User: The target is a SnoaL-like domain-containing protein from the Asgard group: MLTTNPKLIAEVKSFFEEFVAAYPKDDLDRYLNLFSQDENLVMFGTSHKWLGWEEYKTAPAEEKERLGEITLTYDWLKINTHESVAWIASEVKVQFKVGEEWRIIPARLTGVVKKFQDKWKIVQGHISVSG

The starting design is a 69-residue minibinder: SFLNDDEKESVKDFLFRQAFLVASDSEESEKIVRILELVDKNDDASREEIIKILKSMPGIYSKLLHIIQ

Here is the predicted structure of the unmutated complex.
Amino acid sequence: MLTTNPKLIAEVKSFFEEFVAAYPKDDLDRYLNLFSQDENLVMFGTSHKWLGWEEYKTAPAEEKERLGEITLTYDWLKINTHESVAWIASEVKVQFKVGEEWRIIPARLTGVVKKFQDKWKIVQGHISVSG
Amino acid sequence: SFLNDDEKESVKDFLFRQAFLVASDSEESEKIVRILELVDKNDDASREEIIKILKSMPGIYSKLLHIIQ
């Protein structure tokens, strides 16, 4: 049975808001610090996978270099919690600009976050684009 | 011009999606950005350059090459 712990849900929602706000900007460390930096991290991008922190740690900087600053927003967010673990699902909008023109790309996001001591960290993530 | 407004928007939508999809591949990403610039110019010289670039790209771009030709 899934638990409905309002305190944990609020904590994970705040964590997700920070993830969205920190999504690769000039302060890359703000974003990178949201991840569990160990060998058990699993990240699936739209066409790539990274197994462990050593593979993933350079990916956000590489994305920012190629696409510039990306604005991430979300349409809805579902959070489920159990003890020190939460799993989330969201439909997000990825917005970036080439020249003077904007595009919004809808994407689906799922992830697992775990609380280590008193801090939430991403331990698994998956983003996909329909199409 | 070689694209009408609807075709131009459709081509751009595809390329923006591809730019996001392949962000980890520097060579492919750079080619996509260059093609986007050329589509905005929408002239005969730009069309010829786009065709050259697309011929150097993976087969997923063949549909776009067909539209541009």

How does it sit?

Model: Its first helix lays Phe16 and Phe20 on a largely hydrophobic sheet around target Phe96, while binder Glu9 and Lys12 form salt bridges with target Arg103 and Glu101, respectively. The following loop reaches target His48, Arg66 and Leu67. All structures and outcomes here are computed, and would need experiments to confirm them.

User: What do A19R and L21K do together?

Model: This mutant underperforms the starting design in silico. Binder Ala19 originally rests on target Phe96, and Leu21 on target Thr46 and Val129. Charges may suit these surfaces poorly, but the mutant has no reliable pose to inspect.

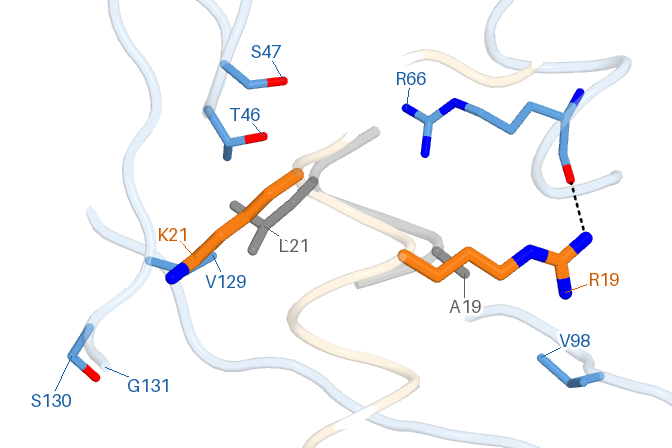
L21K and A19R near target Thr46, Val98 and Val129, with old side chains gray, new ones orange and target residues blue. Dashes in these pictures mark polar contacts in a single prediction; the text follows the consensus of the predictions, so the two can differ.

User: And A19V, L21F, D25G and S26N?

Model: They also underperform in silico. The replacements enlarge the same helix positions and alter binder residues near target Arg66. The mutant's placement is uncertain, leaving the cause open.

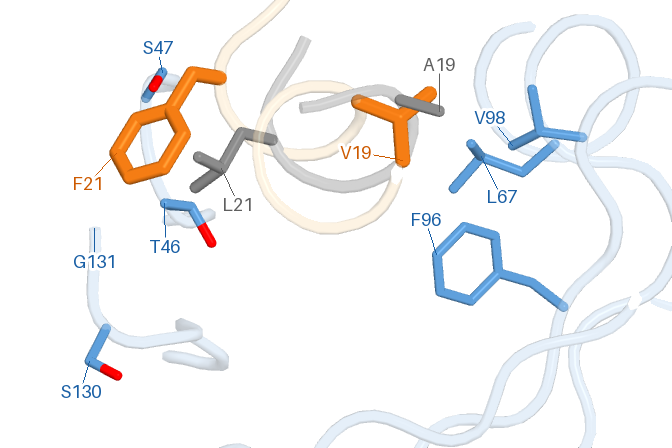
L21F and A19V near target Thr46, Leu67 and Phe96.

User: What about V33H alone?

Model: In silico it underperforms the start. Binder Val33, in the second helix, has no consistent target contact, and the mutant cannot be placed reliably, so contacts offer no explanation.

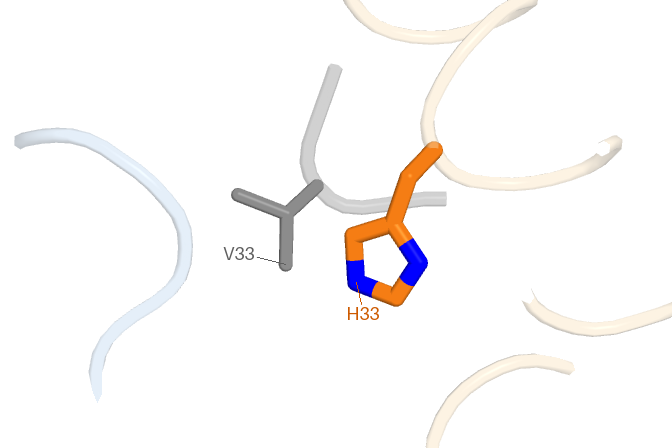
V33H, with no target residue close enough to draw.

User: R17Q with A19F?

Model: The pair underperforms in silico, leaving the start as the incumbent, the best design so far. Binder Arg17 originally hydrogen-bonds to the backbone of target Ser130. Shorter glutamine might not reach, though no dependable pose confirms this.

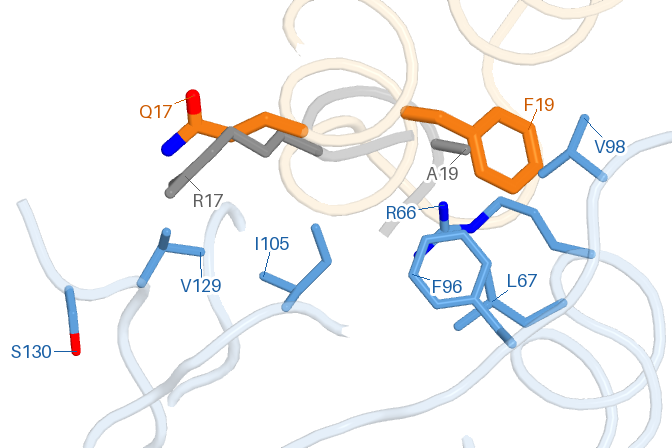
A19F and R17Q near target Phe96, Val129 and Ser130.

User: How about A23V and S24H?

Model: This mutant outperforms the start in silico by a wide margin and becomes the incumbent. In the binder's loop, Val23 keeps the backbone hydrogen bond to target Arg66 and extends its packing from target Leu67 to Glu63 and Arg66. Where serine met only target His48, His24 also reaches target Trp50 and Ala59 and hydrogen-bonds to Glu62. The larger side chains probably fill this site better, though their contributions cannot be separated.

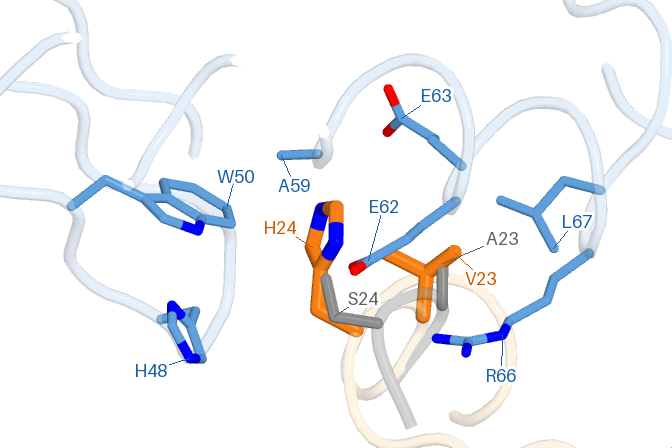
S24H and A23V among target His48, Trp50, Glu62 and Arg66.

User: What follows from D13E, F16Y, H24F and S26T?

Model: They underperform the new incumbent in silico. Binder Tyr16 and Thr26 gain hydrogen bonds to the target's Val98 backbone and Arg66, respectively. However, Glu13 loses aspartate's salt bridge to target Arg103, and Phe24 cannot hydrogen-bond to target Glu62. Those losses may outweigh the gains.

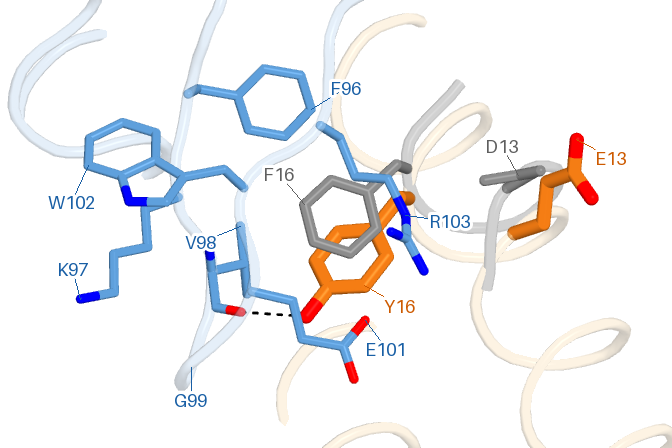
F16Y and D13E near target Val98, Glu101 and Arg103.

User: F16I and R17D?

Model: Together they underperform in silico. Binder Ile16 loses the ring's contacts with target Lys97 and Val98, and Asp17 gives up target Val129 and Ser130. Binder Glu9 also loses its salt bridge. The shorter side chains seem to cover the sheet less well.

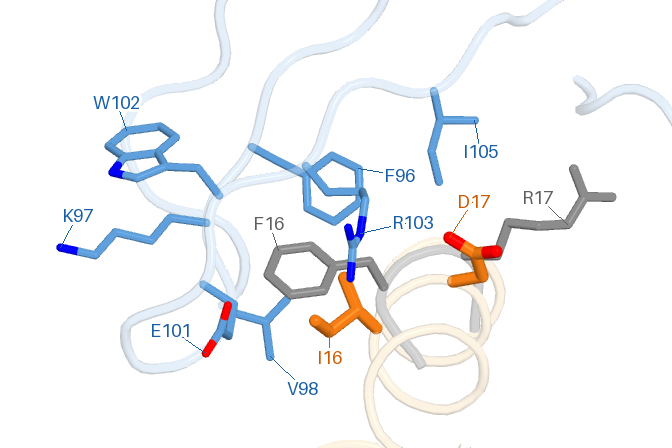
F16I and R17D near target Phe96, Val98 and Arg103.

User: What of E9Q, F16W, L21Q and H24M?

Model: This mutant underperforms heavily in silico. It changes the binder's partners for target Arg103, Phe96, Val129 and Glu62 all at once. With no trustworthy pose, no single replacement can be blamed.

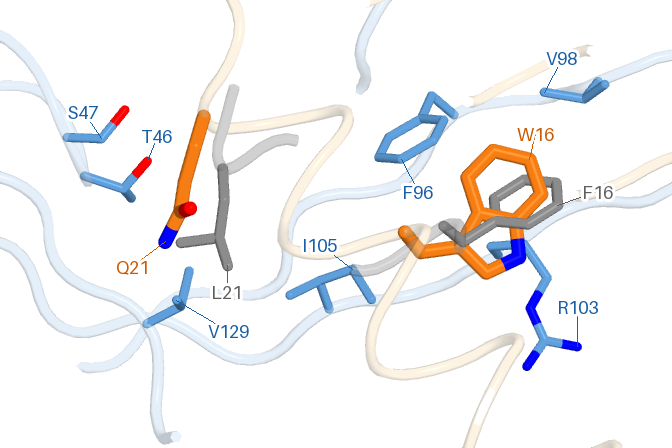
F16W and L21Q near target Thr46, Phe96 and Val129.

User: And R17S with A19Y?

Model: The pair underperforms in silico. Binder Tyr19 packs against target Arg66 and Leu67 and hydrogen-bonds to the Arg66 backbone, where alanine made only glancing contact. Binder Ser17, though, loses target Val129 and Ser130, which may cost more than tyrosine adds.

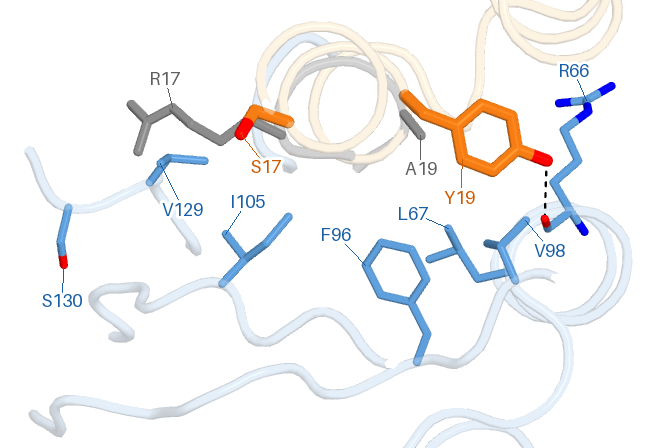
A19Y and R17S near target Arg66, Leu67 and Ser130.

User: What does K12I do?

Model: It outperforms the incumbent in silico and is carried forward. Binder position 12 trades its salt bridge to target Glu101 for packing against both Glu101 and Arg103, while binder Phe20 gains target Ile127. Long charged side chains have nonpolar stems, and covering these may be worth more than the ion pair.

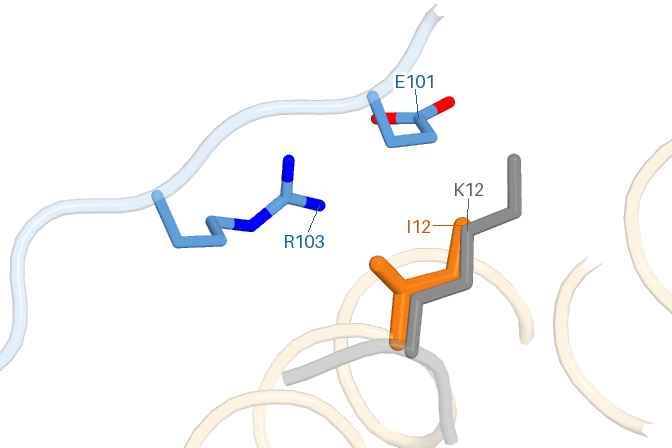
K12I beside target Glu101 and Arg103.

User: And V33H on this background?

Model: It roughly ties in silico and is not kept. Binder Val33 now touches target Val98; histidine retains that and adds packing and a hydrogen bond at target Arg66, through that residue's backbone. Binder Phe20 loses target Ile127, perhaps offsetting the gain. The same replacement can thus fare differently in different backgrounds.

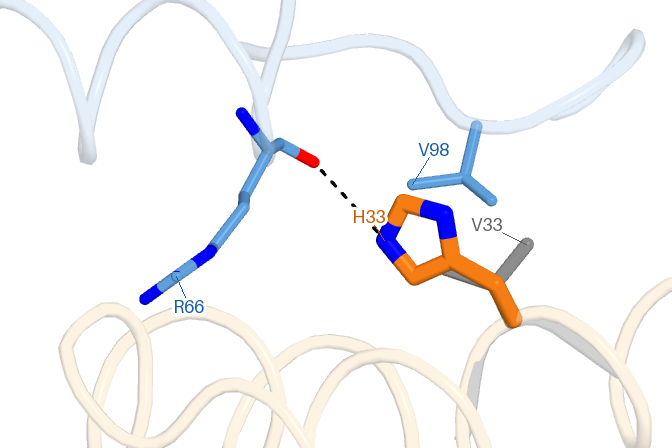
V33H beside target Arg66 and Val98.

User: F20L with H24F?

Model: In silico this mutant underperforms badly. Binder Leu20 touches target Phe96 and Ile105 but loses the ring's packing against Thr46, Val94, Ile127 and Val129. Binder Phe24 packs more broadly than histidine yet lacks the bond to target Glu62. Either loss could matter.

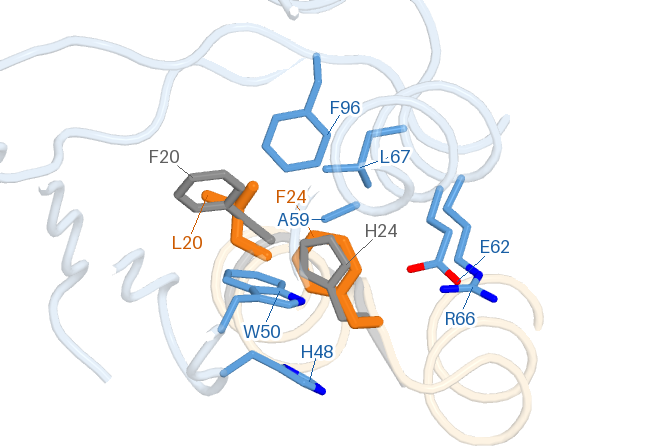
F20L and H24F near target Trp50, Glu62 and Phe96.

User: How do I12W, F16L, R17Q and V23K fare?

Model: They underperform sharply in silico, and the pose is unresolved. The helix replacements reshape the face against the target's sheet, while binder Lys23 might be repelled by target Arg66, which valine packs against.

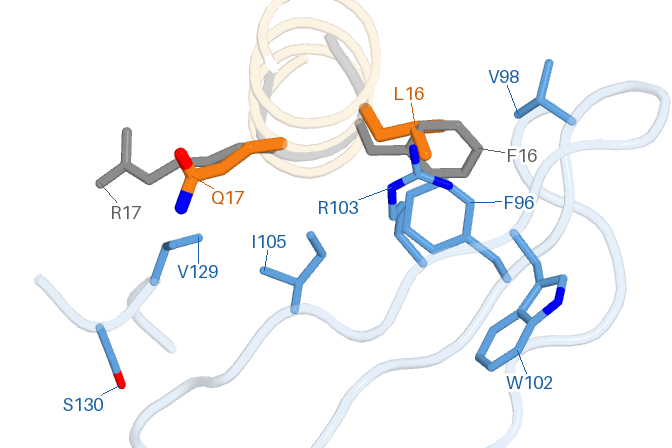
F16L and R17Q, laid onto the earlier design's pose, near target Phe96, Arg103 and Val129.

User: R17M by itself?

Model: It underperforms in silico. Binder Met17 keeps arginine's contact with target Val129 and adds Ile105, while binder Phe20 swaps target Ile127 for Ile105. These shifts do not clearly explain the result, though arginine's polar tip may matter.

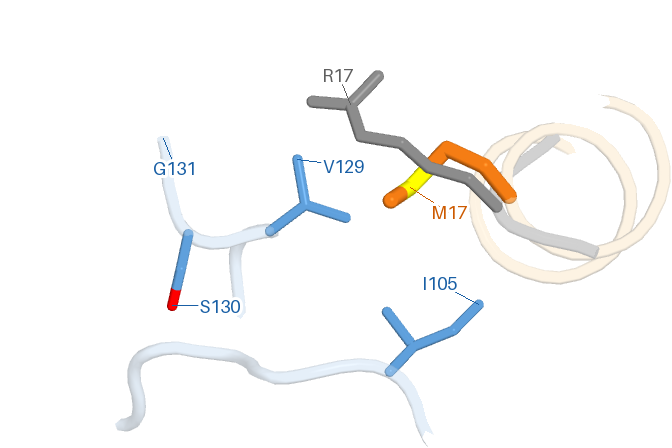
R17M near target Ile105, Val129 and Ser130.

User: What about F16E, R17M, V23T and S26N?

Model: By a large margin, the mutant underperforms in silico. Its new contacts are uncertain, but binder Glu16 puts a charge where a ring lay against target Phe96, Val98 and Trp102, plausibly a poor exchange.

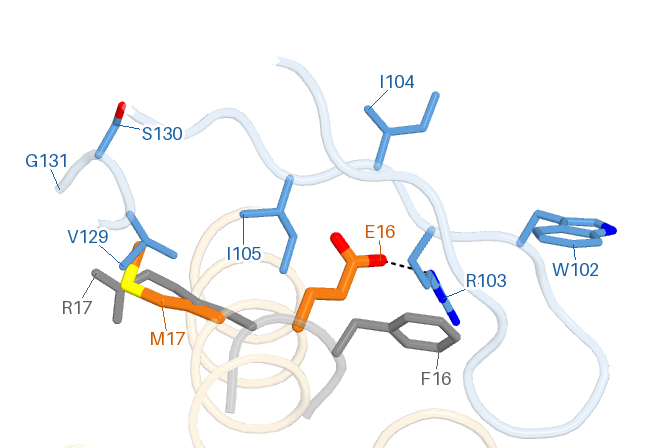
F16E and R17M near target Trp102, Arg103 and Val129.

User: E9K, I12E, D13Q and V23E?

Model: This set greatly underperforms in silico and has no dependable placement. It removes the acids paired with target Arg103 and puts glutamates where hydrophobic residues met target Glu101 and Glu63, so charge mismatch is a reasonable guess.

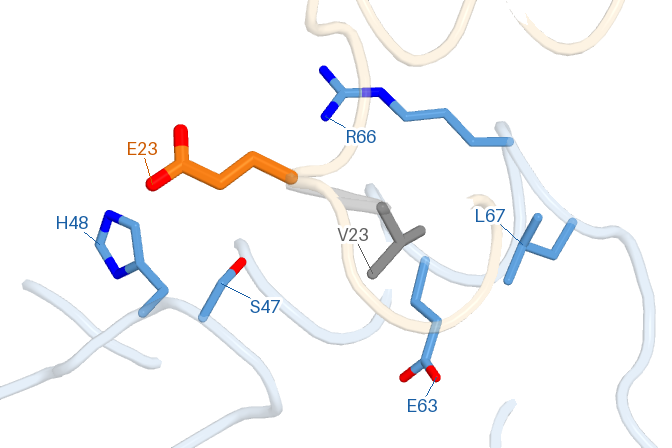
V23E, laid onto the earlier design's pose, near target Glu63, Arg66 and Leu67.

User: And L21I, V23I, D40N and I67A?

Model: The mutant outperforms the incumbent in silico and takes its place. Binder Ile21 and Ile23 keep their backbone hydrogen bonds and their packing against target Val129 and Leu67, respectively. Binder Asn40 rests against target Glu101, probably relieving aspartate's repulsion, and binder His24 gains a hydrogen bond to target Glu63. Binder position 67 makes no steady contact either way. No replacement can take sole credit.

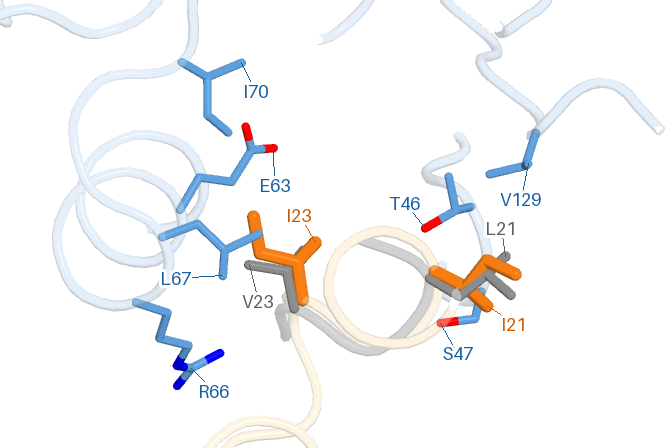
V23I and L21I near target Thr46, Glu63, Leu67 and Val129.

User: I21K with V22A?

Model: The pair underperforms severely in silico. Binder Lys21 gains a hydrogen bond to the target's Gly131 backbone, but binder positions 20 and 21 lose their backbone bonds to target Thr46. Binder Ala22 loses valine's light touch there, and Ala19 leaves target Phe96. The end of the helix may be less well seated.

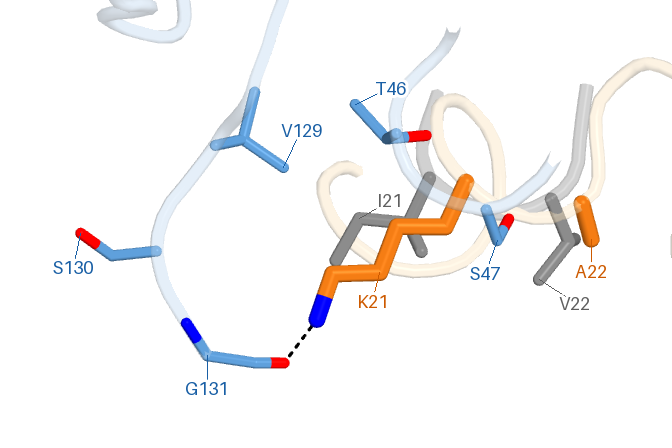
I21K and V22A near target Thr46, Ser47 and Gly131.

User: Which design is best overall?

Model: The one carrying K12I, L21I, A23I, S24H, D40N and I67A, which far outperforms the start in silico and has a confidently predicted interface: SFLNDDEKESVIDFLFRQAFIVIHDSEESEKIVRILELVNKNDDASREEIIKILKSMPGIYSKLLHAIQ

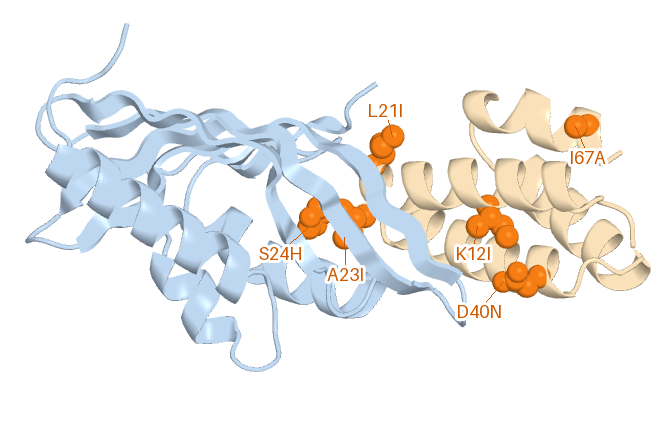
The final complex, with the target pale blue, the binder pale orange and side chains that differ from the start as orange spheres.

User: What does this target want from a binder?

Model: The predictions favor a helix with phenylalanines at binder positions 16 and 20, covering the sheet around target Phe96. They favor leucine or isoleucine at 21 against target Val129, with backbone bonds to target Thr46 and Ser47 intact. Binder Arg17 and a small Ala19 are preferred too, although position 19 never changes alone.

Around target Glu101 and Arg103, the favored binder has isoleucine at 12, acids at 9 and 13 for salt bridges, and possibly a neutral residue at 40. Its loop has valine or isoleucine at 23 against target Leu67, and histidine at 24, which can both pack against target Trp50 and hydrogen-bond to Glu62.

The predictions argue against charges at binder positions 16, 21 and 23, smaller side chains at 16 and 20, and purely nonpolar ones at 24. Those warnings come from combined replacements, so they are less certain than the isolated preferences for isoleucine over lysine at 12 and arginine over methionine at 17.